Student: The target is an antibiotic biosynthesis monooxygenase from Flavobacteriia, and the binder is an antibody Fv, with each chain numbered sequentially from its first residue.
Target sequence: MTTKVITRLVHLQITIDRCADFEAFVGPRMGRIAAQPGCLGVRLLHGQPGHYFTVSEWVEEKDLEAYRDSSLFAEIWPTVKPWFAAKAEAWTTTQIPF
Starting design, heavy and light chains: VH: EVQLQESGPGLVKPSQSLSLTCTVTGYSISSNYYWNWLRQLPGNKLEWMGYINFLGYTYYNPSLKRRISITRDTSKNQFFLQLNSVTTEDTATYYCARMNDLFSYYIDYWGQGTSVTVSS VL: DIQMTQTTSSLSASLGDRVTISCRASQDILYKLNWYQQKPDGTVKLLIYYADDLDSGVPSRFSGSGSGTDYSLTISNLDQDDIATYFCQQSLGGLWTFGGGTKLEIK

The predicted pose of the binder on its target:
Amino acid sequence: MTTKVITRLVHLQITIDRCADFEAFVGPRMGRIAAQPGCLGVRLLHGQPGHYFTVSEWVEEKDLEAYRDSSLFAEIWPTVKPWFAAKAEAWTTTQIPF
Amino acid sequence: EVQLQESGPGLVKPSQSLSLTCTVTGYSISSNYYWNWLRQLPGNKLEWMGYINFLGYTYYNPSLKRRISITRDTSKNQFFLQLNSVTTEDTATYYCARMNDLFSYYIDYWGQGTSVTVSS
Amino acid sequence: DIQMTQTTSSLSASLGDRVTISCRASQDILYKLNWYQQKPDGTVKLLIYYADDLDSGVPSRFSGSGSGTDYSLTISNLDQDDIATYFCQQSLGGLWTFGGGTKLEIK
């Protein structure tokens, strides 16, 4: 079994009137996500109004799973879910070498 | 629309291997998600058996790890269950399913189920 | 292993009623609780994921709630189409387990 670095992509649509709340809540917490065991980095990106992306990298899939099972995850996602304008989307990917 | 359909023999003798196929339409099994096998044992006991993910990596229920193998054929958009050395305790309805991993793992599409009896 | 308990194995109710189905976990599962509907013909559908998120196309008369070890599925305005067995399932950790099911009958 080989360890594979993974990239987790998440797309969130936040209702326009809650975007400031979302950024104020999630922004300061990004450092705690980056500090999770096996996290190699995380970015919070803003696109079109109301569209946010997180891009995170993990040593392997079990580290992402451990983050999703963490009390930090349970602090963040129930708080932001009521602000969603649409169903969130996510992808777990690996790099194709070239 | 995503659909999953199980197929395979409905009767297997003890000590032999159980082999099932899940045929997926409406979504490529190599594009995303986790492709699972589950079973419902007598008494409404649902049991997660294992998955093969969109990259081909497998993960199995520890109680079955020595007997289970999940494989796939992406050109046919199919994935397969093999359960070795079956006993009558493996008599169940078997489901294939797609699992999403957004905020947590959850199954968003189930196959219709196929009944398998292990009997001499 | 995390044990999931649905203490009520069957319920009988009338059309238009409101029912609540309970599910208890042997430890805190941090909202990682899903609900599935199994029809009498054996077909299964997702209703609720992550404790209270409704799957696309599921009627709004279904709702989920709970935290910690205690979770509930509420069905309002019961319809004939709701005759089914309802299962909870936890997705914390790497071994996902189901409750024993609650069979709902319409009298």
């Amino acid at each position: 079994m080989t360890t594979k670095v993974i990239t987790r992509l998440v797309h969130l649509q936040i209702t326009i009137d809650r975007c400031a709340d979302f950024e104020a809540f999630v922004g300061p917490r990004m450092g705690r996500i980056a500090a999770q065991p096996g996290c190699l980095g995380v970015r919070l990106l803003h696109g079109q109004p109301g569209h946010y992306f997180t891009v995170s990298e993990w040593v392997e899939e079990k580290d992402l799973e451990a983050y999703r099972d963490s009390s930090l995850f349970a602090e963040i996602w129930p708080t932001v879910k009521p602000w969603f304008a649409a169903k969130a989307e996510a992808w777990t990917t690996t790099q194709i070498p070239f | 629309e995503v659909q999953l359909q199980e197929s395979g023999p409905g009767l297997v003798k003890p000590s032999q291997s159980l082999s099932l196929t899940c045929t997926v339409t409406g979504y490529s099994i190599s594009s995303n998600y986790y492709w699972n096998w589950l079973r419902q044992l007598p008494g409404n006991k649902l049991e997660w058996m294992g998955y093969i993910n969109f990259l081909g990596y497998t993960y199995y229920n520890p109680s079955l790890k020595r007997r289970i193998s999940i494989t796939r054929d992406t050109s046919k958009n199919q994935f397969f269950l093999q359960l070795n050395s079956v006993t009558t305790e493996d008599t169940a309805t078997y489901y294939c399913a797609r699992m999403n991993d957004l905020f947590s793992y959850y199954i968003d599409y189930w196959g219709q189920g196929t009944s398998v009896t292990v009997s001499s | 292993d995390i044990q999931m308990t649905q203490t009520t194995s069957s319920l009988s109710a009338s059309l238009g009623d409101r029912v609540t189905i309970s599910c208890r976990a042997s430890q805190d599962i941090l909202y990682k609780l899903n609900w599935y509907q199994q029809k009498p013909d054996g077909t299964v559908k997702l209703l609720i994921y992550y404790a209270d998120d409704l799957d696309s196309g599921v009627p709004s008369r279904f709702s989920g709630s709970g935290s910690g070890t205690d979770y509930s599925l509420t069905i309002s305005n019961l319809d004939q189409d709701d005759i089914a067995t309802y299962f909870c399932q936890q997705s914390l950790g790497g071994l996902w387990t189901f409750g024993g099911g609650t069979k709902l009958e319409i009298k």
All structures and binding effects discussed here are computed predictions; none has been measured. The first design makes two heavy-chain replacements in CDR-H2, F54P and Y57P. What do the old residues touch?

Tutor: Heavy-chain F54 rests against T92 of the target, and heavy-chain Y57 lies against the target's K4. Together, the replacements are predicted to destabilize the complex, so the starting design remains the incumbent. The model gives no reliable placement for either proline, so there are no new contacts to read. A likely reason is that proline is much smaller than an aromatic residue and covers less of the target, though the pair can't be separated.

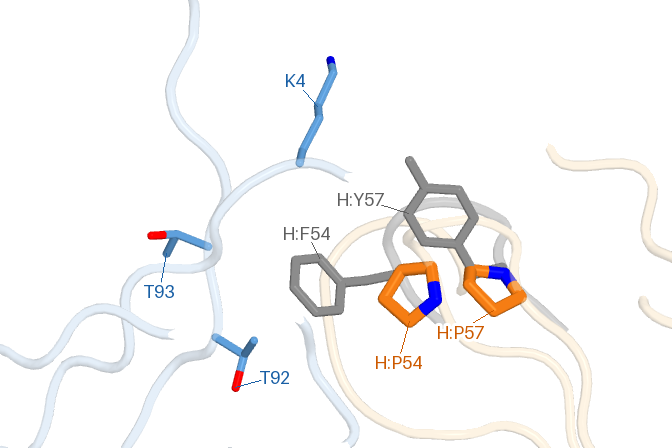
Heavy-chain Y57P and F54P near target residues K4, T92 and T93, with the old side chains gray, the new ones orange and the target's residues blue. These views use one predicted model apiece and draw its polar contacts as dashes; the text goes by what most predictions agree on, which may be fewer bonds.

Student: Next come two light-chain CDR-L2 replacements, D53K and S56N. What is at stake there?

Tutor: Light-chain D53 forms a salt bridge with the target's K81 and also packs against it. Light-chain S56 only grazes the target's K87. This design is predicted to destabilize the complex strongly, and the incumbent stands. Neither new side chain is placed with confidence. D53K probably matters because it sets a positive charge near K81, where an attraction had been, but S56N came with it and its share is unknown.

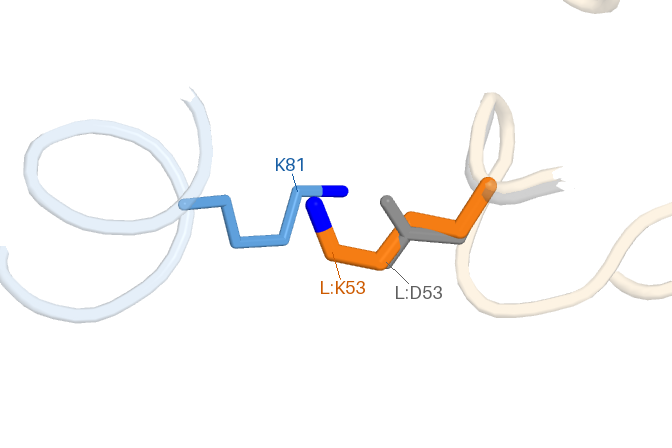
Light-chain D53K, laid onto the earlier design's pose, near target residue K81.

Student: Now heavy-chain L102D, in CDR-H3, joined by light-chain L95Q in CDR-L3. L102 looks like a greasy contact. Is it?

Tutor: Yes. Heavy-chain L102 packs on the target's A88, E89 and A90, and its backbone hydrogen-bonds to R8. Light-chain L95 has no steady contact with the target. The pair is predicted to stabilize the complex, so both replacements are carried forward in a new incumbent. The backbone of D102 now hydrogen-bonds to R8 and R68, while its neighbor F103 picks up packing on V10, E89 and A90. Light-chain K32 loses its packing on D69. An acid may simply suit a spot near two arginines; Q95 still touches nothing, so its contribution can't be read from the contacts.

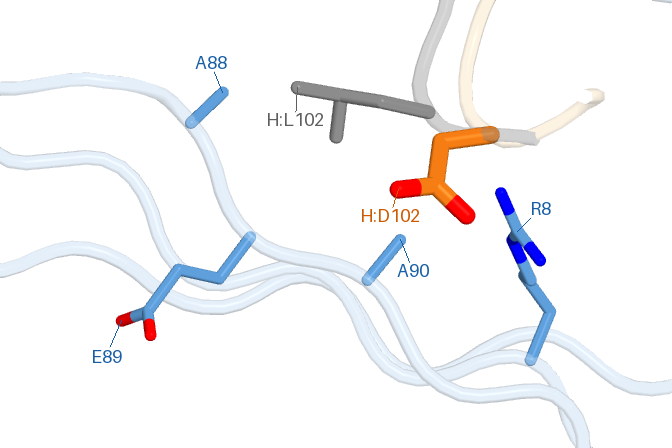
Heavy-chain L102D near target residues R8, A88, E89 and A90.

Student: The next design replaces that neighbor, with heavy-chain F103L, and adds light-chain Y50D in CDR-L2. What do those two aromatics do?

Tutor: Heavy-chain F103 packs on the target's V10, F73, W77, A88, E89 and A90. Light-chain Y50 covers F73, W77, P78 and K81, and its backbone hydrogen-bonds to K81. Replacing both is predicted to destabilize the complex by a wide margin, and the incumbent stays. No dependable pose shows where L103 or D50 would go. Two aromatic rings are lost from a largely nonpolar area, which plausibly hurts, but this design can't say which loss costs more.

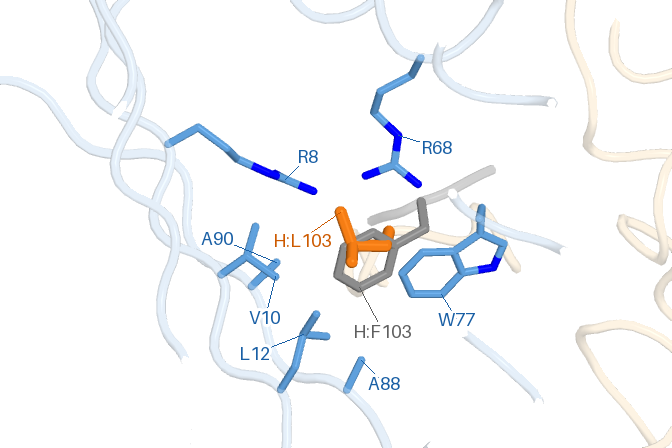
Heavy-chain F103L near target residues R8, V10, L12, R68, W77, A88 and A90.

Student: What if the acid at light-chain position 50 is longer? This design has Y50E, along with heavy-chain D102E.

Tutor: Y50 has the same aromatic and lysine contacts as before, and heavy-chain D102 offers its backbone to R8 and R68. The outcome is again a large predicted destabilization, and the incumbent is unchanged. The new residues have no trustworthy placement. Glutamate could in principle attract K81, but it can't replace the tyrosine's ring against F73 and W77, which may be the problem. D102E remains a possible contributor.

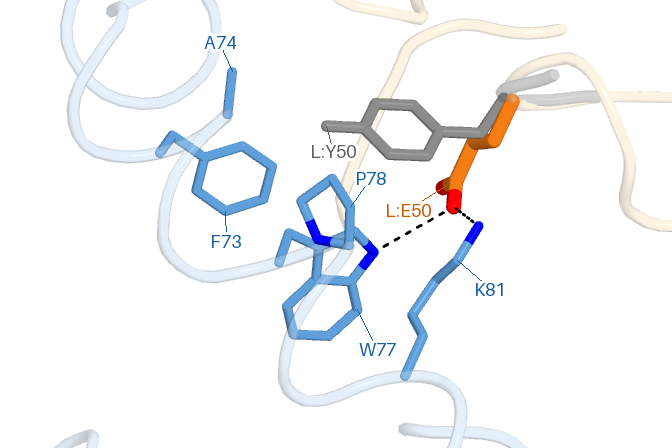
Light-chain Y50E near target residues F73, A74, W77, P78 and K81.

Student: Then D102E appears again, this time with light-chain G93A in CDR-L3. Both look like small changes.

Tutor: They are small on paper: D102E keeps the charge and adds length, and G93A adds one methyl group. D102's backbone bonds to R8 and R68, and the backbone of light-chain G93 bonds to the target's D69. Even so, the design is predicted to destabilize the complex strongly, and it is not carried forward. With neither residue confidently placed, the contacts don't explain the size of the loss. Extra bulk at one or both positions may be poorly tolerated.

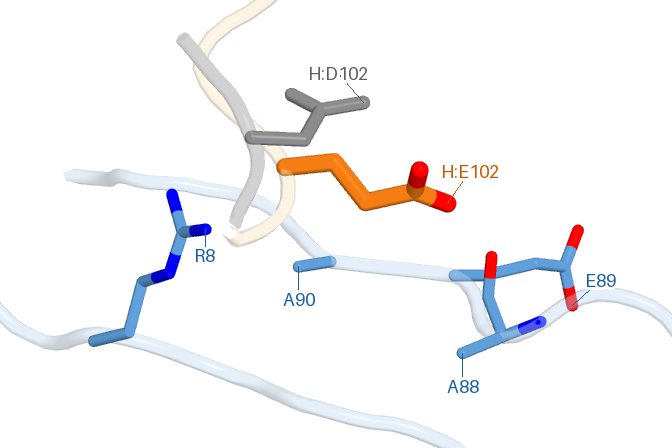
Heavy-chain D102E near target residues R8, A88, E89 and A90.

Student: F103L returns as well, now with light-chain K32G in CDR-L1. What does K32 contribute?

Tutor: Light-chain K32 forms a salt bridge with the target's D69, and its side chain hydrogen-bonds to the backbone of R68. F103 still has its broad packing, from V10 to W77 and the stretch A88 to A90. The pair is predicted to destabilize the complex severely, leaving the incumbent in place. Neither replacement has a credible pose. Glycine has no side chain with which to keep K32's contacts, and leucine has no aromatic ring, so either change could be responsible.

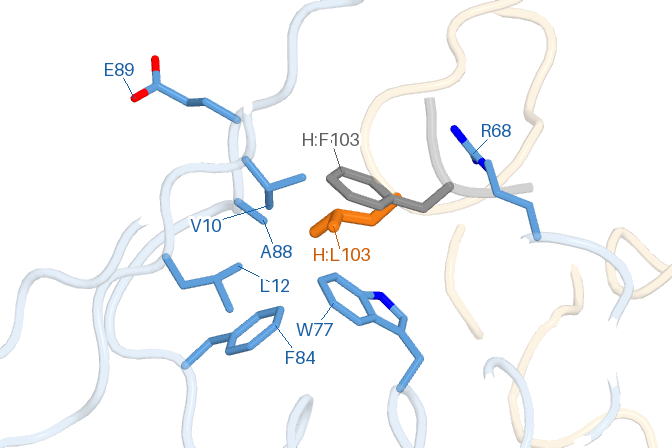
Heavy-chain F103L near target residues V10, L12, R68, W77, F84, A88 and E89.

Student: Now heavy-chain D102L, which restores the starting residue at that position, plus light-chain Y31F in CDR-L1. Does leucine recover its old packing?

Tutor: D102 begins with its backbone bonds to R8 and R68, and light-chain Y31 packs on the target's P78. The design is predicted to destabilize the complex, clearly but not drastically, and the incumbent holds. L102 does regain packing on A88, E89 and A90. However, the two backbone bonds disappear and F103 loses its packing on E89 and A90. F31 still packs on P78. The leucine's gain may come at the expense of its neighbor, though the loss of Y31's hydroxyl group can't be ruled out.

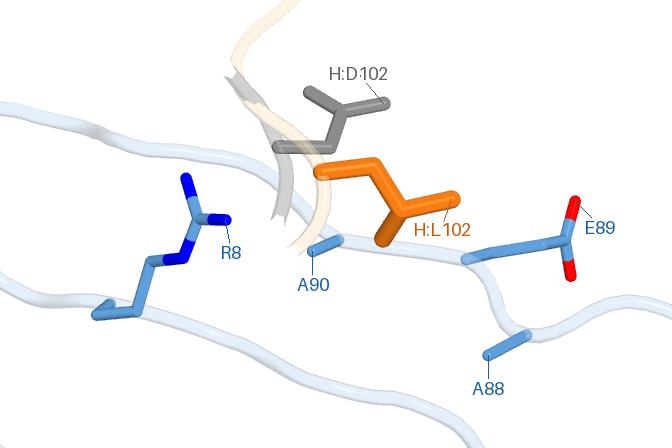
Heavy-chain D102L near target residues R8, A88, E89 and A90.

Student: How about removing the side chain altogether? Here heavy-chain D102G is paired with light-chain Y49T, a framework position.

Tutor: D102 has the backbone bonds already described, while light-chain Y49 makes only marginal contact with the target's K87. This combination is predicted to destabilize the complex greatly, so nothing is carried forward. There is no confident position for G102 or T49. Glycine removes the acid near the arginines and makes the loop more flexible, which is a possible reason, but the contacts alone don't settle it.

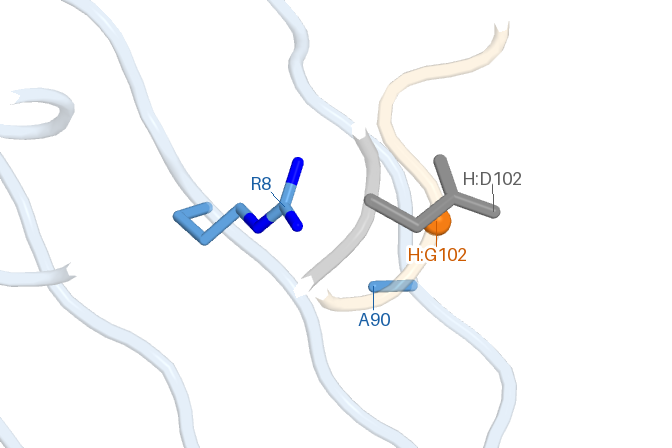
Heavy-chain D102G near target residues R8 and A90.

Student: The next design works on charge: heavy-chain Y59R in CDR-H2 and heavy-chain D101T in CDR-H3. What surrounds them?

Tutor: Heavy-chain Y59 has no steady contact. Heavy-chain D101 is in a mixed setting: it forms a salt bridge and a backbone hydrogen bond with the target's R68, yet sits close to the like-charged E61 and E65. Together the replacements are predicted to stabilize the complex, and both enter the new incumbent. R59 forms a salt bridge with E65, and T101 keeps the backbone bond to R68. The salt bridge from position 101 is gone, as is a hydrogen bond between heavy-chain Y105 and E65. The likely gain is better charge matching beside E61 and E65, with credit shared between the two.

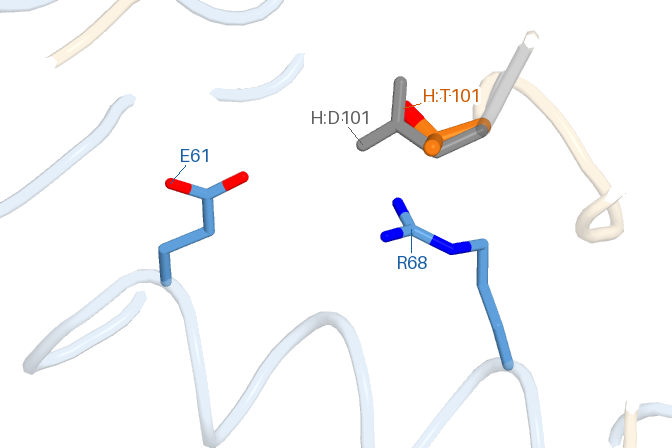
Heavy-chain D101T near target residues E61 and R68.

Student: Against this incumbent, D102L is tried again, now with light-chain L92F in CDR-L3. What are the contacts beforehand?

Tutor: D102 now bonds to R8 through its backbone and packs on A90. Light-chain L92 packs on the target's D69. The design is predicted to destabilize the complex by a large amount, and the incumbent stays. Neither L102 nor F92 is placed reliably. Losing the acid near R8 may contribute, as may the bulkier ring at position 92, but they can't be told apart here.

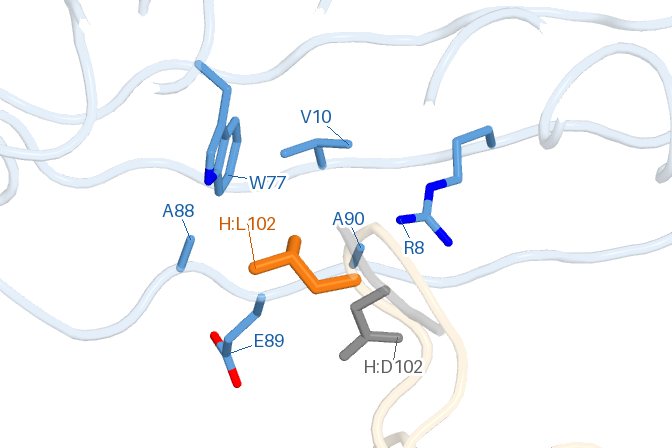
Heavy-chain D102L near target residues R8, V10, W77, A88, E89 and A90.

Student: Here F103L stands alone, so any effect belongs to it. What does F103 touch at this stage?

Tutor: It packs on V10, W77, A88, E89 and A90. On its own, F103L is predicted to destabilize the complex strongly, and the incumbent is kept. The model can't place L103 with confidence. Leucine is also greasy, so the missing aromatic ring is the likeliest difference.

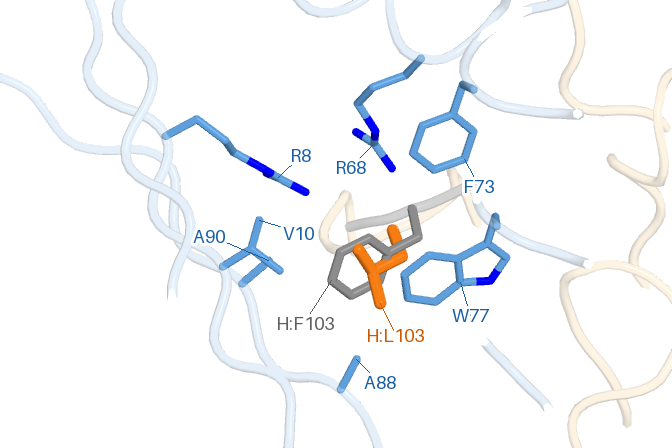
Heavy-chain F103L near target residues R8, V10, R68, F73, W77, A88 and A90.

Student: Another single replacement: heavy-chain Y105E in CDR-H3. That trades a ring for a charge.

Tutor: Heavy-chain Y105 packs on the target's E65 and hydrogen-bonds to R68. Y105E is predicted to stabilize the complex by a large margin, and it becomes part of the new incumbent. E105 forms a salt bridge with R68, although it also sits close to the like-charged D69. Elsewhere, light-chain K32 now lies near R68, another like-charge pairing, and the backbone bond from light-chain Y50 to K81 is lost. The new attraction to R68 probably outweighs these costs.

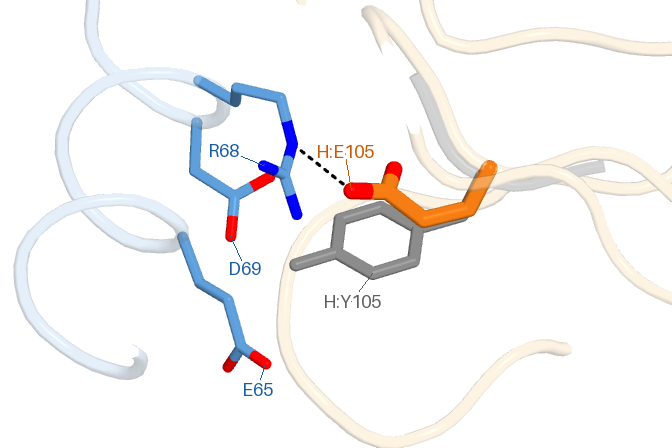
Heavy-chain Y105E near target residues E65, R68 and D69.

Student: Position 101 gets an acid again in the next design, as heavy-chain T101E, together with light-chain Y50G.

Tutor: T101 gives a backbone hydrogen bond to R68, and Y50 packs on F73, W77, P78 and K81. The pair is predicted to destabilize the complex severely, so the incumbent remains. No reliable pose exists for either new residue. Y50G removes a whole aromatic side chain, and T101E returns a negative charge to a place where D101 had been near E61 and E65. Both are reasonable suspects.

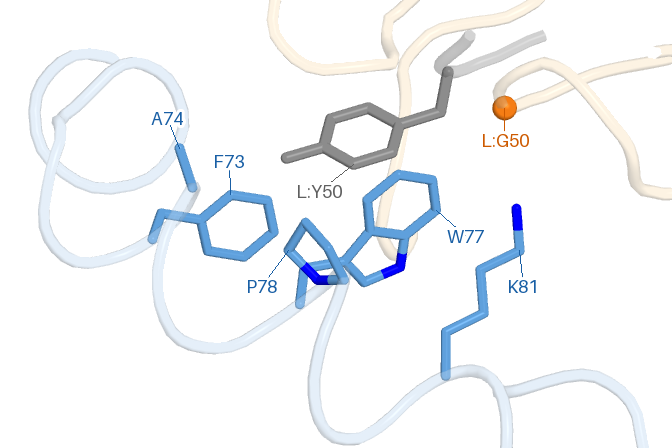
Light-chain Y50G near target residues F73, A74, W77, P78 and K81.

Student: Next, two light-chain changes: K32D, which flips a charge, and D53E, which keeps one.

Tutor: K32 pairs with D69 and hydrogen-bonds to the backbone of R68, despite the like charge of R68's side chain nearby. D53 packs on K81 and forms a salt bridge with it. This design is predicted to destabilize the complex strongly and is not adopted. Neither replacement is confidently positioned. K32D would put an acid near D69, a probable source of repulsion, but D53E was not tested separately.

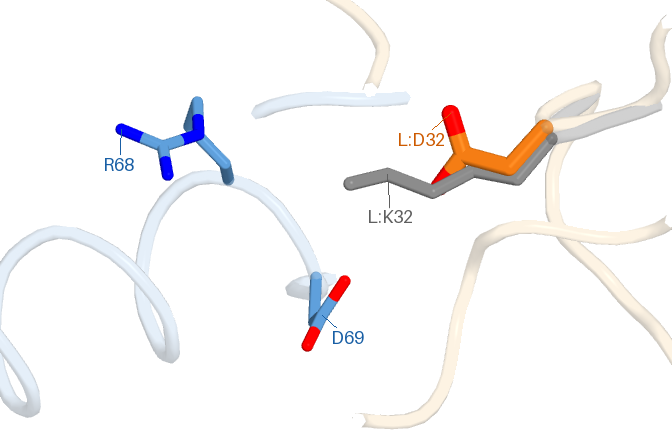
Light-chain K32D, laid onto the earlier design's pose, near target residues R68 and D69.

Student: Heavy-chain S30T in CDR-H1 is a single, gentle replacement. Does S30 touch anything?

Tutor: It has no steady contact with the target. S30T is predicted to leave the complex's stability about the same, and the incumbent is retained. T30 makes no steady contact either, which fits the flat result.

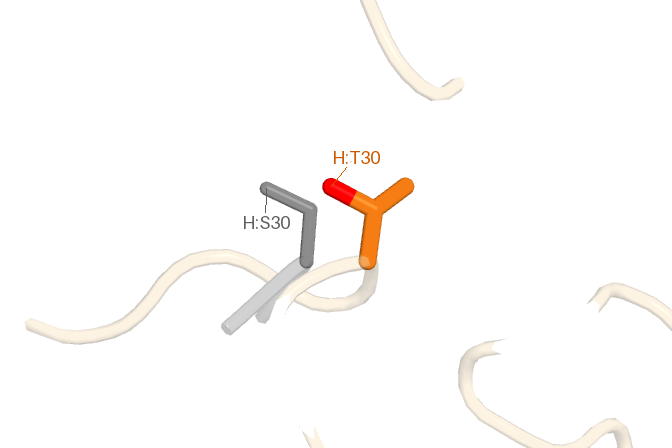
Heavy-chain S30T, with no target residue close enough to be drawn.

Student: Now two prolines: heavy-chain Y34P in CDR-H1 and light-chain D52P in CDR-L2.

Tutor: Heavy-chain Y34 hydrogen-bonds to the target's E61, and light-chain D52 forms a salt bridge with K81. Replacing both is predicted to destabilize the complex by a large amount, and the incumbent stands. Here the pose is readable: neither proline makes steady contact, and light-chain Y50 loses its packing on K81. Proline's side chain can neither hydrogen-bond nor carry a charge, so both polar links vanish, with their separate costs unknown.

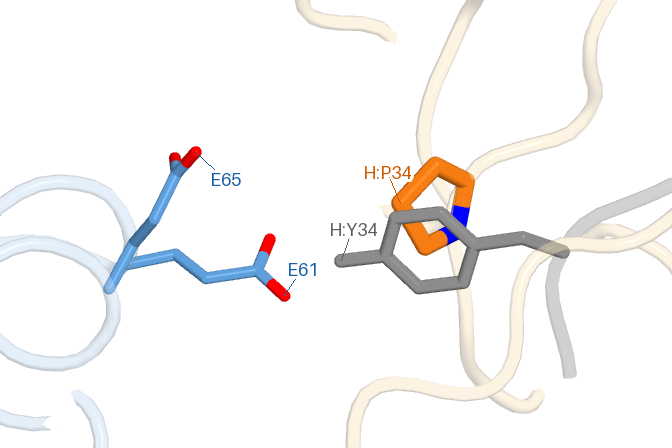
Heavy-chain Y34P near target residues E61 and E65.

Student: And heavy-chain F103V, alone? Valine is smaller even than leucine.

Tutor: F103 still packs on V10, W77, A88, E89 and A90. F103V is predicted to destabilize the complex, plainly though not hugely, and it is not carried forward. V103 packs on F73 and W77 but loses the rest. Heavy-chain L55 gains packing on T94 and T101 gains a backbone bond to R8, while Y50 loses its packing on K81. A small, non-aromatic side chain probably covers too little here. Why leucine fares worse than valine is not clear from the contacts.

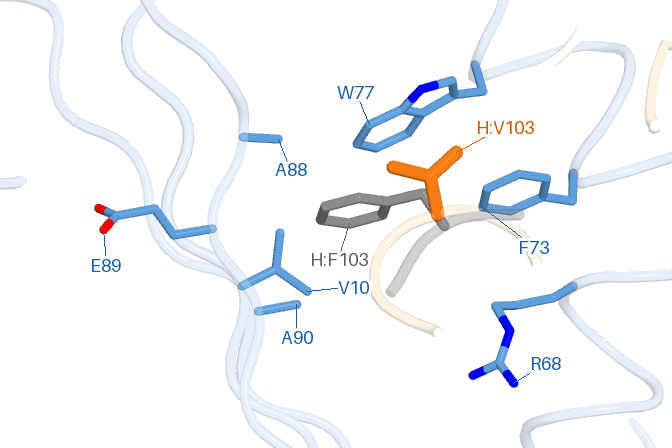
Heavy-chain F103V near target residues V10, R68, F73, W77, A88, E89 and A90.

Student: So which design is best overall?

Tutor: The incumbent formed by Y105E. It carries heavy-chain Y59R, D101T, L102D and Y105E plus light-chain L95Q, and is predicted to be far more stable in complex than the starting design.
Best design, heavy and light chains: VH: EVQLQESGPGLVKPSQSLSLTCTVTGYSISSNYYWNWLRQLPGNKLEWMGYINFLGYTRYNPSLKRRISITRDTSKNQFFLQLNSVTTEDTATYYCARMNTDFSEYIDYWGQGTSVTVSS VL: DIQMTQTTSSLSASLGDRVTISCRASQDILYKLNWYQQKPDGTVKLLIYYADDLDSGVPSRFSGSGSGTDYSLTISNLDQDDIATYFCQQSLGGQWTFGGGTKLEIK

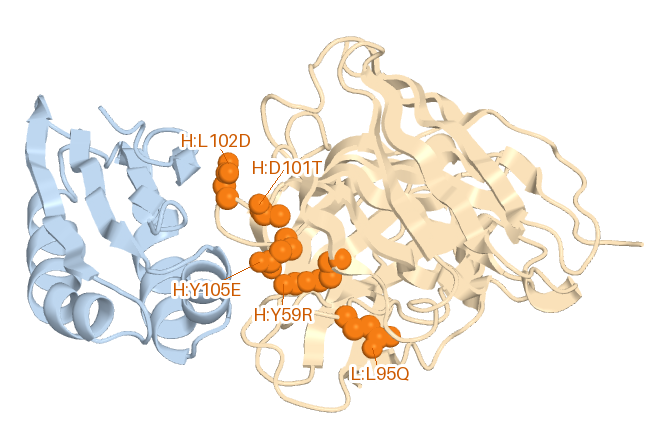
The whole final complex, with the target pale blue, the binder pale orange and the side chains that differ from the start shown as orange spheres.

Student: What does this target want from a binder?

Tutor: The predictions favor an aromatic side chain at heavy-chain position 103, against V10, W77 and A88 to A90; leucine and valine each do worse there on their own. They also favor an acid at heavy-chain 105 to pair with R68, the clearest single gain.

Other lessons are less certain because replacements came together. Light-chain Y50 seems worth keeping over F73, W77, P78 and K81, since aspartate, glutamate and glycine all appear in losing designs. Aspartate looks best at heavy-chain 102, where glutamate, glycine and leucine do no better in any pairing. Arginine at heavy-chain 59 suits E65, and threonine at 101 avoids crowding E61 and E65 with another acid.

On the light chain, the predictions favor a positive charge at 32 for D69 and acids at 52 and 53 for K81. Heavy-chain Y34 is worth keeping for its bond to E61, and light-chain G93 for its backbone bond to D69. What to avoid is a charge that matches its target neighbor, a lost aromatic ring over the nonpolar patch, or proline in place of a contacting side chain.